User: How does an antibody hold a mostly helical surface where acidic and basic side chains lie among leucines and valines? It has to cover the greasy parts without leaving charges buried and unpaired. The target is UPF0122 protein B5F80_07905, from Bacillota.

Target sequence: MLEDVVRKGRLLDIYGPLLTERQRRCMEMYFEMDLSLTEIGEELNISRQGAYDMLRRASRSLEEYEERLHLLARNDAAREKLDQAAALLEQGTAEQIEQAAHILKEIEL

Starting antibody Fv: VH: QVQLVESGGGVVQPGRSLRLSCAASGFFFSWYDMHWVRQTPDRGLEWVAIITSSKGKKFYADSVKGRFTISRDNYKNTLYLQMNSLRAEDTAVYFCARVQYLRGSNPLPGYWGQGTLVTVSS VL: DIQMTQSPSTLSASVGDRVTITCRASQSVDDWLAWYQQKPGKAPKLLIYKASYLQTGVPSRFSGSGSGTEFTLTISGLQPDDFVTYYCLQLGDPLTFGQGTKVEIK

Computed backbone of the complex, before any changes:
């Protein structure tokens, strides 16, 4: 399976509370604690294949939540605009202050 | 504007240690995951490590795992790479890079410093 | 780990030429692929992300295509500043670059 552990960690931070406790623990053990599927199966008293299937289902749920809610994408977009505005304010010309104000007003929360 | 300035490179003997620094400015440092990427003429670009923004989780290339430690100081806006048990194959230009978040894409190294040279030789 | 094989290693061309650089992945990376340009003594610069999307500020003569295991970067109408090195990067774990393609003036 093609994986992006950094992205999964970010999604887990936002949407983890929407997973079942077992799914969340399984995701944490794999993506944050670097446990093998065998080790996860031992900890949860399930087979290695059961751990893999739980990870796959949980990962799909996290991506579906993001596809519907876009909270990660909206946070990233807002942070980009905040960075742009802050950089303009550091330089601080009258035009840059006005541009920074425009950027801040366009942030969608 | 995003600025990343690496320092701490130099010539060291095998088995020794070196600490690289990357000074960041022009953005809210604590908001972004940060990478180290190295480059040699014969092997090209090689990803080395990442540290995440909020929880400070660290991931390493197999070639450096157990020897290198990535860390960050969000008050000083500085990224670090502690390199222990250096080997000749660690000789490279080391870049720090800030993640860039692009619509519909996985996060990628989008903003890079100028690099600092590490030479490991007898 | 996913291996990225970039071809050709070196490419000779003239100003105005259309050139194509290929990256092949050892397994599917979906559209999780970026292209970078690197001038001598400088850091890499992002050109293309998500296989085919042009980064802001990159000239339209650059284009990317592909998905799965085979990807191409096309430069239509080479300019003097384009005779530099190009890398692909797959964004699955661990991040893996192609070995690079140096575009040289004929």
């Amino acid at each position: 399976m093609l994986e992006d552990v950094v992205r999964k960690g970010r999604l887990l931070d936002i949407y983890g509370p929407l997973l079942t406790e077992r799914q969340r623990r399984c995701m944490e053990m794999y993506f944050e604690m670097d446990l093998s599927l065998t080790e996860i199966g031992e900890e949860l008293n399930i087979s290695r294949q059961g751990a893999y299937d739980m990870l796959r289902r949980a990962s799909r749920s996290l991506e579906e939540y993001e596809e519907r809610l876009h909270l990660l994408a909206r946070n990233d977009a807002a942070r980009e605009k905040l960075d742009q505005a802050a950089a303009l304010l550091e330089q601080g010309t009258a035009e840059q202050i006005e541009q920074a104000a425009h950027i801040l007003k366009e942030i969608e929360l | 504007q995003v600025q990343l300035v690496e320092s701490g490179g130099g010539v060291v003997q095998p088995g020794r240690s070196l600490r690289l620094s990357c000074a960041a400015s022009g953005f809210f440092f604590s908001w972004y995951d940060m990478h180290w990427v190295r480059q040699t003429p014969d092997r090209g670009l090689e990803w080395v490590a990442i540290i995440t923004s909020s929880k400070g989780k660290k991931f390493y290339a197999d070639s450096v795992k157990g020897r290198f430690t990535i860390s960050r100081d969000n008050y000083k806006n500085t990224l670090y790479l502690q390199m222990n048990s250096l080997r000749a194959e660690d000789t490279a230009v080391y870049f720090c890079a800030r993640v860039q978040y692009l619509r519909g894409s996985n996060p990628l190294p989008g903003y890079w410093g100028q690099g600092t040279l590490v030479t490991v030789s007898s | 780990d996913i291996q990225m094989t970039q071809s050709p290693s070196t490419l000779s061309a003239s100003v105005g030429d259309r050139v194509t650089i290929t990256c092949r992945a050892s397994q599917s990376v979906d559209d999780w692929l970026a292209w970078y340009q690197q001038k001598p003594g400088k850091a890499p610069k992002l050109l293309i992300y998500k296989a085919s999307y042009l980064q802001t500020g990159v000239p339209s003569r650059f284009s990317g295509s592909g998905s799965g295991t085979e990807f191409t970067l096309t430069i239509s109408g080479l300019q003097p500043d384009d005779f530099v090195t190009y890398y692909c990067l797959q964004l699955g774990d661990p991040l893996t670059f192609g070995q690079g393609t140096k575009v040289e003036i004929k």

Reply: Each substitution has to be judged against its local mix of shape and charge. All structures and effects here are computed predictions, unconfirmed by experiment. Each trial is compared with the template, the best design so far. Antibody residues are marked VH or VL, and the others belong to the target. Numbering is sequential along each chain and follows no antibody scheme.

User: What does VH Y32P do in the first trial?

Reply: VH Tyr32, in CDR-H1, lies against Asp83 and hydrogen-bonds to it. With proline, computed binding goes down sharply. No reliable complex emerges, so the reason is an inference: proline cannot donate that hydrogen bond and may also distort the loop.

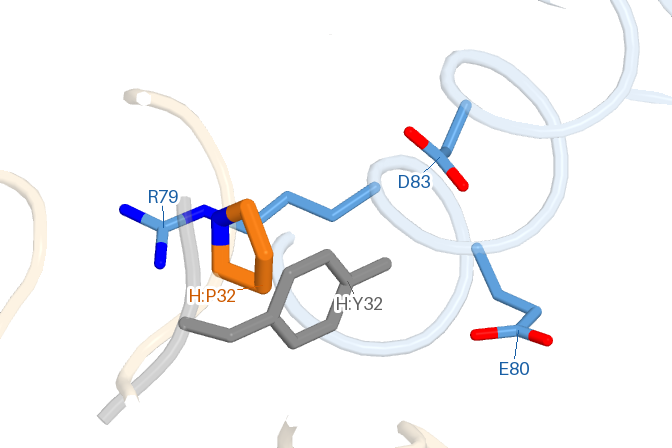
VH Y32P near Arg79, Glu80 and Asp83, with the old side chain gray, the new one orange and target residues blue. Each close-up shows one of several predicted models, with close polar atoms joined by dashes; the discussion ignores those that don't recur across predictions.

User: What about VH Y101I?

Reply: VH Tyr101, in CDR-H3, rests against Arg10 and Asp76. The isoleucine variant is predicted to bind far more weakly. Its placement is uncertain, but a short, branched hydrocarbon seems a poor match for these charged neighbours.

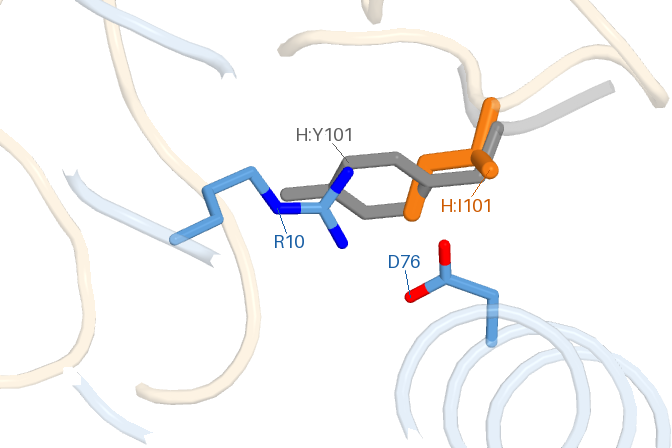
VH Y101I with target Arg10 and Asp76.

User: And VH K57H?

Reply: VH Lys57, in CDR-H2, lies alongside Glu32 and forms a salt bridge with it. Computed binding drops steeply, leaving no trustworthy structure to inspect. Histidine is shorter and mostly neutral, so it probably cannot replace that charge pairing.

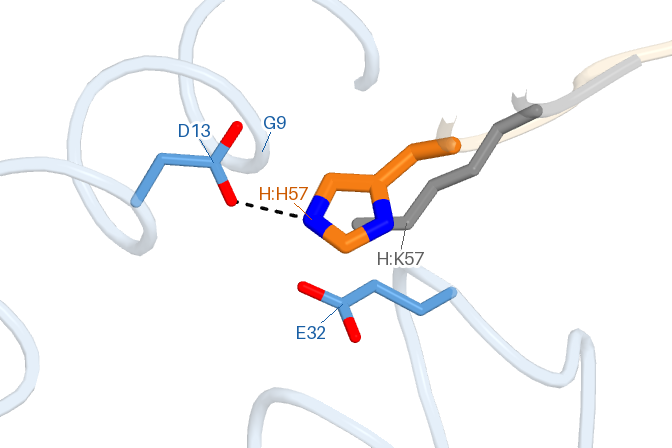
VH K57H with target Gly9, Asp13 and Glu32.

User: How does VH Y101H fare?

Reply: This again replaces the tyrosine touching Arg10 and Asp76, and computed binding goes down. Histidine keeps Asp76 and makes a backbone hydrogen bond to Glu80, but loses Arg10. Elsewhere, VH Tyr32 gains a hydrogen bond to the Arg79 backbone, while VL Trp32 leaves Asp4. The smaller ring may be unable to span the same surface.

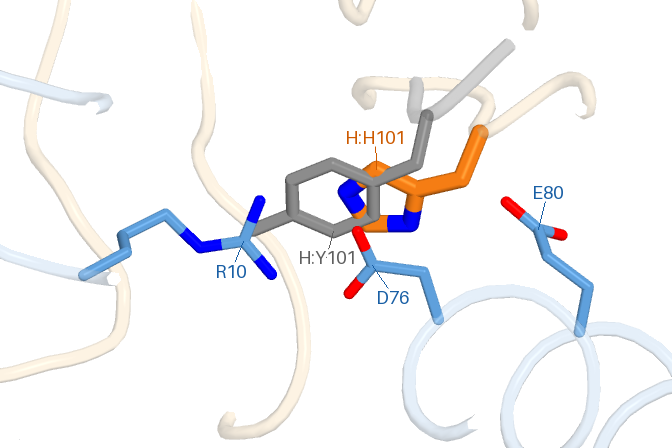
VH Y101H with target Arg10, Asp76 and Glu80.

User: What happens with VH Y101R?

Reply: With arginine replacing the ring against Arg10 and Asp76, the design is predicted to bind more weakly. The new side chain only grazes Glu80, and the antibody shifts: VH Leu102 now meets Arg10 and Asp76, and VH Phe59 trades Val6 for Leu2. A flexible cation may settle poorly so near the positive Arg10.

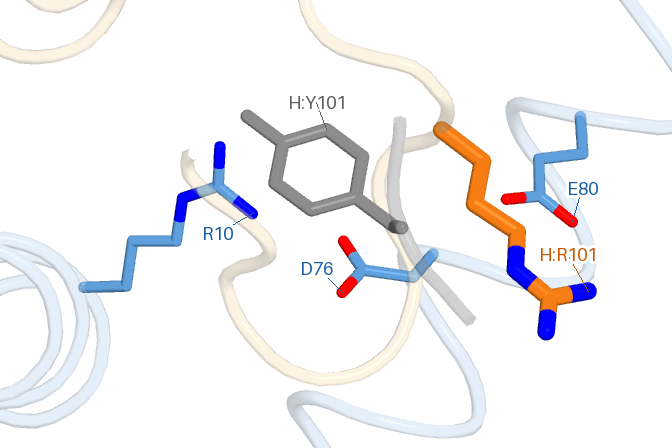
VH Y101R with target Arg10, Asp76 and Glu80.

User: On the other chain, what does VL S28V do?

Reply: VL Ser28, in CDR-L1, only brushes Leu2. Computed binding is essentially unchanged, so the template stays. Valine finds no consistent target contact, which suggests this position is peripheral.

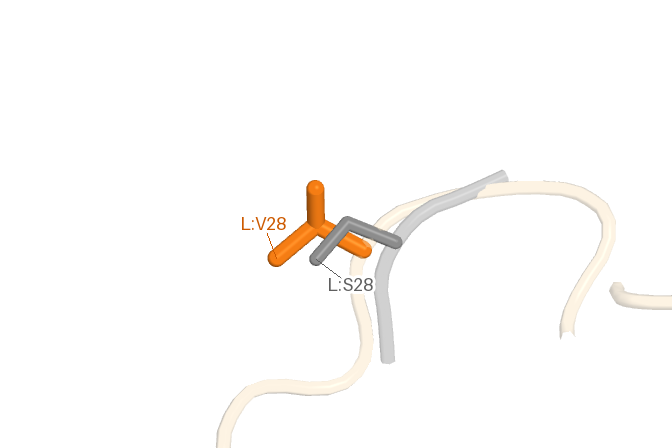
VL S28V, with no target residue close enough to draw.

User: And VH Y101F?

Reply: This removes just the hydroxyl from the tyrosine beside Arg10 and Asp76. Computed binding falls. Phenylalanine touches Asp76 and Glu80 but no longer Arg10, so the hydroxyl may help seat the ring among these polar residues.

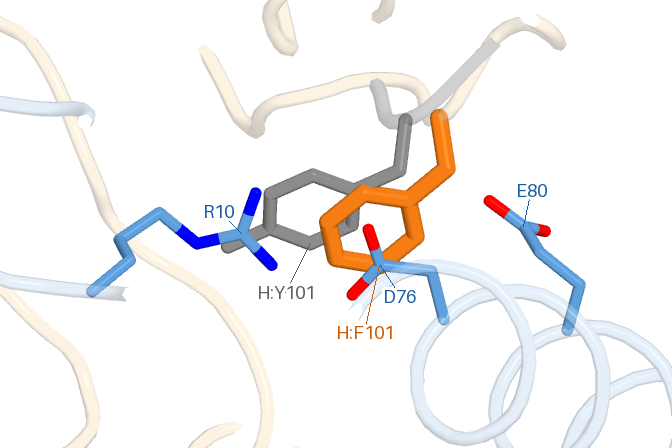
VH Y101F with target Arg10, Asp76 and Glu80.

User: What comes of VL W32F?

Reply: VL Trp32, in CDR-L1, covers Leu2, Glu3 and Asp4. The variant is predicted to bind more tightly and becomes the template. Phenylalanine touches only Leu2, while VH Asn106 settles against Asp4 and VH Phe59 loses Val6. A smaller ring may fit more easily beside the target's acidic N-terminal stretch, though the contacts alone do not explain the gain.

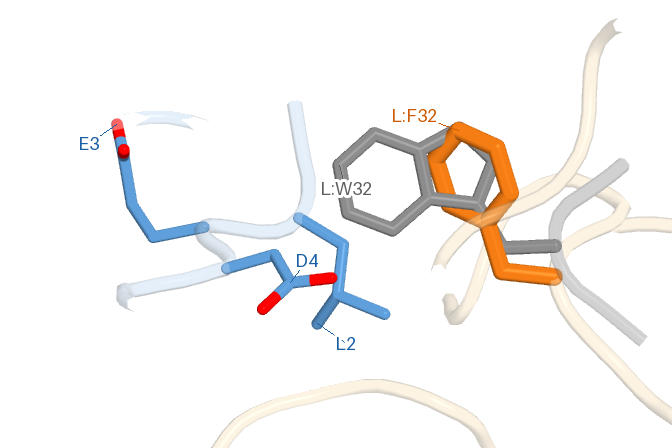
VL W32F with target Leu2, Glu3 and Asp4.

User: How about VH D33N?

Reply: VH Asp33, in CDR-H1, has only glancing contact with Val6 and Arg10. Computed binding goes down a long way, and no dependable arrangement is found. Asparagine is similar in size but neutral, so the charge may matter, either by attracting Arg10 or by organising the antibody's own loops.

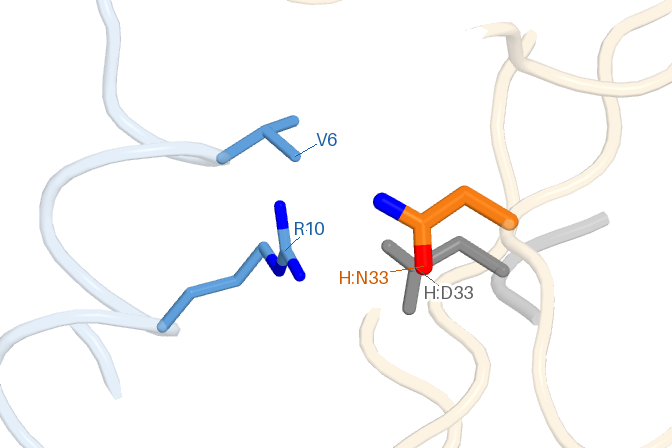
VH D33N with target Val6 and Arg10.

User: What does VH P107N do?

Reply: VH Pro107, in CDR-H3, sits against Val6. Computed binding goes up, and the substitution joins VL W32F in the template. Asparagine keeps Val6 and hydrogen-bonds to Glu3 through both backbone and side chain. The antibody shifts, bringing VH Trp47 and VH Phe59 onto Leu2 and VH Lys57 into a salt bridge with Asp34. Meanwhile VH Trp31 loses its backbone bond to Arg79, VH Asn106 its packing against Asp4, and VL Phe32 its contact with Leu2. The backbone NH that proline lacks may help, but so may the repositioning.

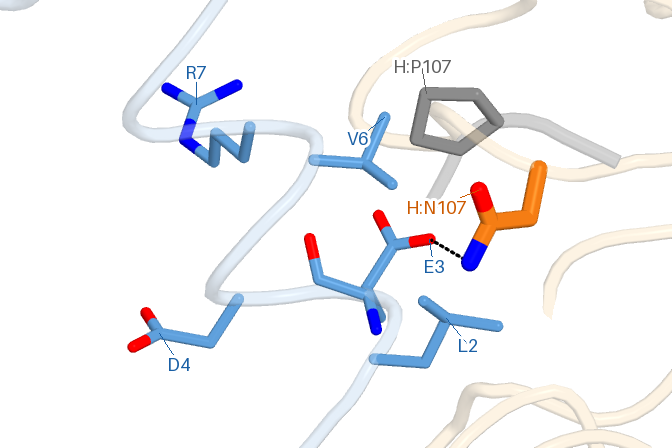
VH P107N with target Leu2, Glu3, Asp4, Val6 and Arg7.

User: And VH F28W?

Reply: VH Phe28, in CDR-H1, lies over Asp83 and Ala86, with its backbone hydrogen-bonded to Asp83. The tryptophan version is predicted to bind more weakly. It retains the Asp83 interactions but loses Ala86. Packing also lapses between VH Lys57 and Glu32, VH Asn106 and Arg10, and VL Pro94 and Leu2. Perhaps the larger ring cannot lie as snugly along the helix.

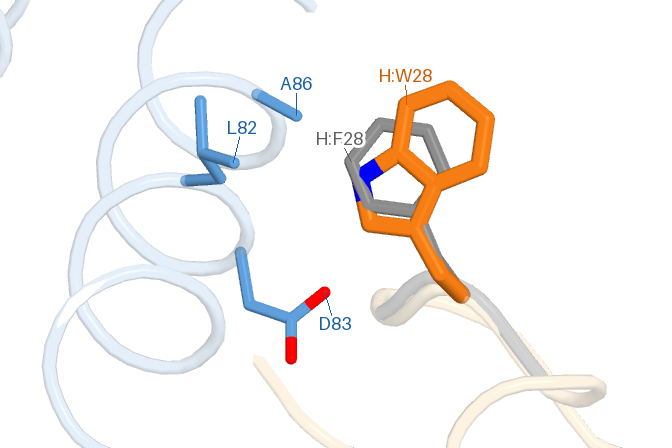
VH F28W with target Leu82, Asp83 and Ala86.

User: What happens with VH N107L?

Reply: VH Asn107 hydrogen-bonds to Glu3 and touches Val6. With leucine, computed binding rises, making this the template. Leucine nestles against Leu2, Glu3 and Val6, and VL Gly92 gains a backbone-to-backbone hydrogen bond with Glu3, though VH Asn106 loses its packing against Arg10. Covering this largely nonpolar patch, together with the new bond, apparently outweighs asparagine's hydrogen bonds.

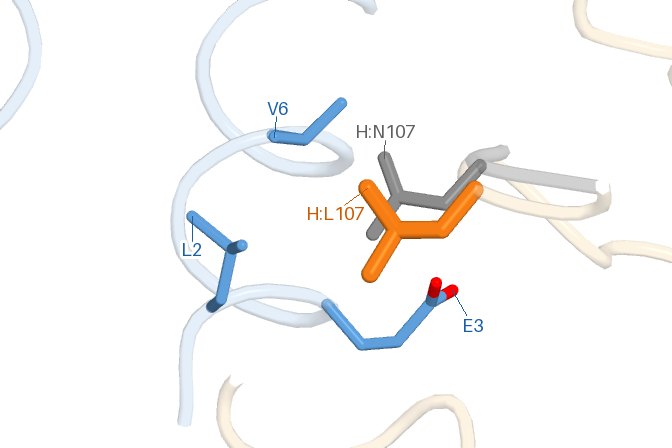
VH N107L with target Leu2, Glu3 and Val6.

User: Next door, what about VH N106R?

Reply: VH Asn106 hydrogen-bonds to Glu3 and Arg10 and leans on Arg7. The variant is predicted to bind much more weakly. Arginine merely touches Glu3, the VL Gly92 bond disappears, and VH Lys57 loses its packing against Glu32. A small neutral amide can partner both acid and base, whereas a long cation is probably repelled by Arg7 and Arg10.

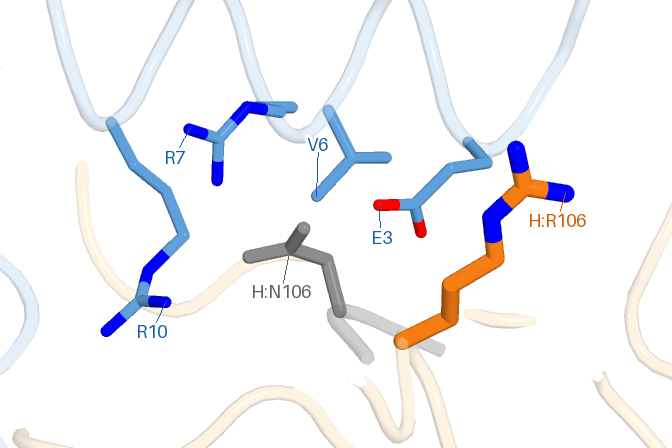
VH N106R with target Glu3, Val6, Arg7 and Arg10.

User: How does VH Y101R fare on this template?

Reply: VH Tyr101 still contacts Arg10 and Asp76, and replacing it again sends computed binding down. This time arginine touches Arg10, placing its charge near both Arg10 and Arg79, so repulsion is a likely cause. VH Trp47 also leaves Leu2, VH Asn106 leaves Arg7, and VL Gly92 loses its bond to Glu3.

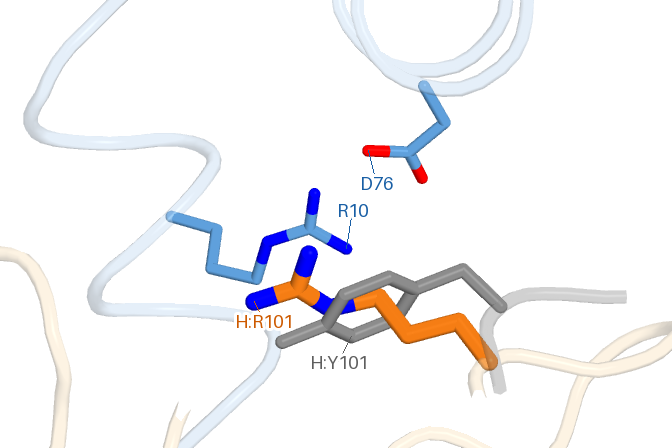
VH Y101R with target Arg10 and Asp76.

User: What does VH F27G do?

Reply: VH Phe27, in CDR-H1, rests on Asp83. Computed binding holds about level, and the template is kept. Glycine only skims Asp83 and Glu90, and VH Trp31 loses Asp83. New hydrogen bonds, from the VH Gly26 backbone to Glu90 and from VH Gln100 to Glu80, may offset the missing ring.

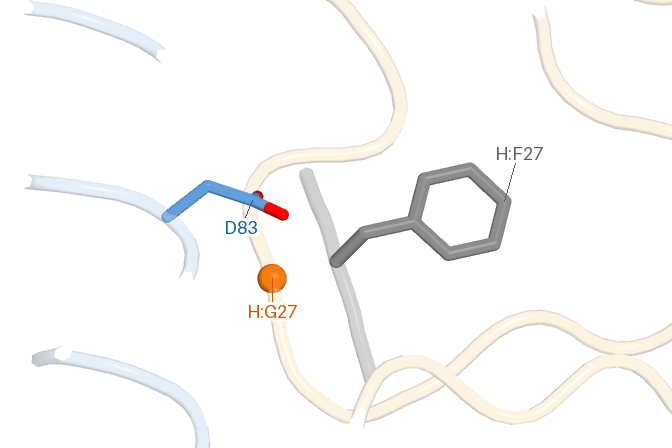
VH F27G with target Asp83.

User: And VH F59D?

Reply: VH Phe59, in CDR-H2, covers Leu2 and Val5. With aspartate, the design is predicted to bind more weakly. The new residue reaches only Leu2, although VH Lys57 picks up Val5 and VH Lys55 settles against Glu32. A carboxylate probably pays to shed water here and gets little back from nonpolar neighbours.

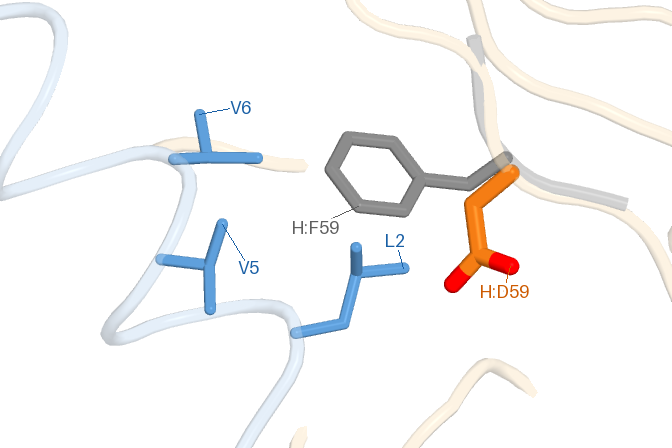
VH F59D with target Leu2, Val5 and Val6.

User: Which design is best overall?

Reply: It carries VL W32F and VH P107L, the latter reached by way of asparagine, and is predicted to bind far more tightly than the starting antibody, with a confidently modelled interface.

Final design: VH: QVQLVESGGGVVQPGRSLRLSCAASGFFFSWYDMHWVRQTPDRGLEWVAIITSSKGKKFYADSVKGRFTISRDNYKNTLYLQMNSLRAEDTAVYFCARVQYLRGSNLLPGYWGQGTLVTVSS VL: DIQMTQSPSTLSASVGDRVTITCRASQSVDDFLAWYQQKPGKAPKLLIYKASYLQTGVPSRFSGSGSGTEFTLTISGLQPDDFVTYYCLQLGDPLTFGQGTKVEIK

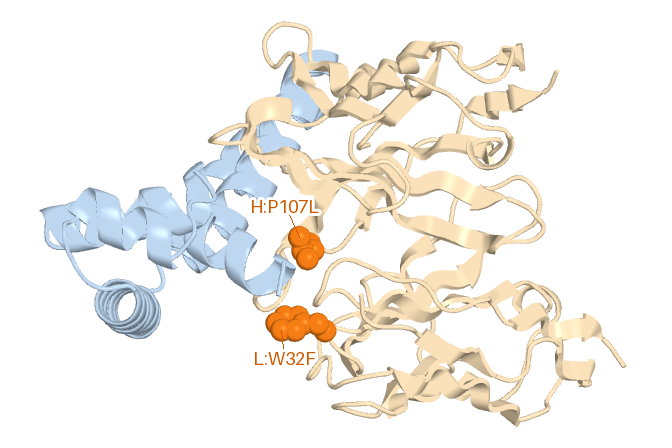
The whole final complex, with the target pale blue, the binder pale orange and side chains that differ from the start as orange spheres.

User: What does this target want from a binder?

Reply: Around Leu2, Val5 and Val6, the predictions favor nonpolar side chains of fitting size: VH Leu107, VH Phe59 and, beside Glu3, VL Phe32 in preference to tryptophan. The VL Gly92 backbone adds a hydrogen bond to Glu3.

Around Arg10, they favor neutral polar or acidic partners. VH Asn106 links Glu3 with Arg10, VH Asp33 matters despite scant contact, and VH Tyr101 spans Arg10 and Asp76, outperforming every replacement tried. By the acidic Asp13, Glu32 and Asp34, the modelled interface uses VH Lys55 and VH Lys57, though only the latter is tested. At Asp83 and Ala86, the favored partners are the hydrogen-bonding VH Tyr32 and the ring of VH Phe28. VH Phe27 and VL Ser28 appear more tolerant, on the evidence of one substitution each.

The predictions argue against placing arginine near the target's arginines, putting an acid on its nonpolar patch, removing the charge of VH Asp33 or VH Lys57, enlarging VH Phe28, or replacing VH Tyr32 with proline.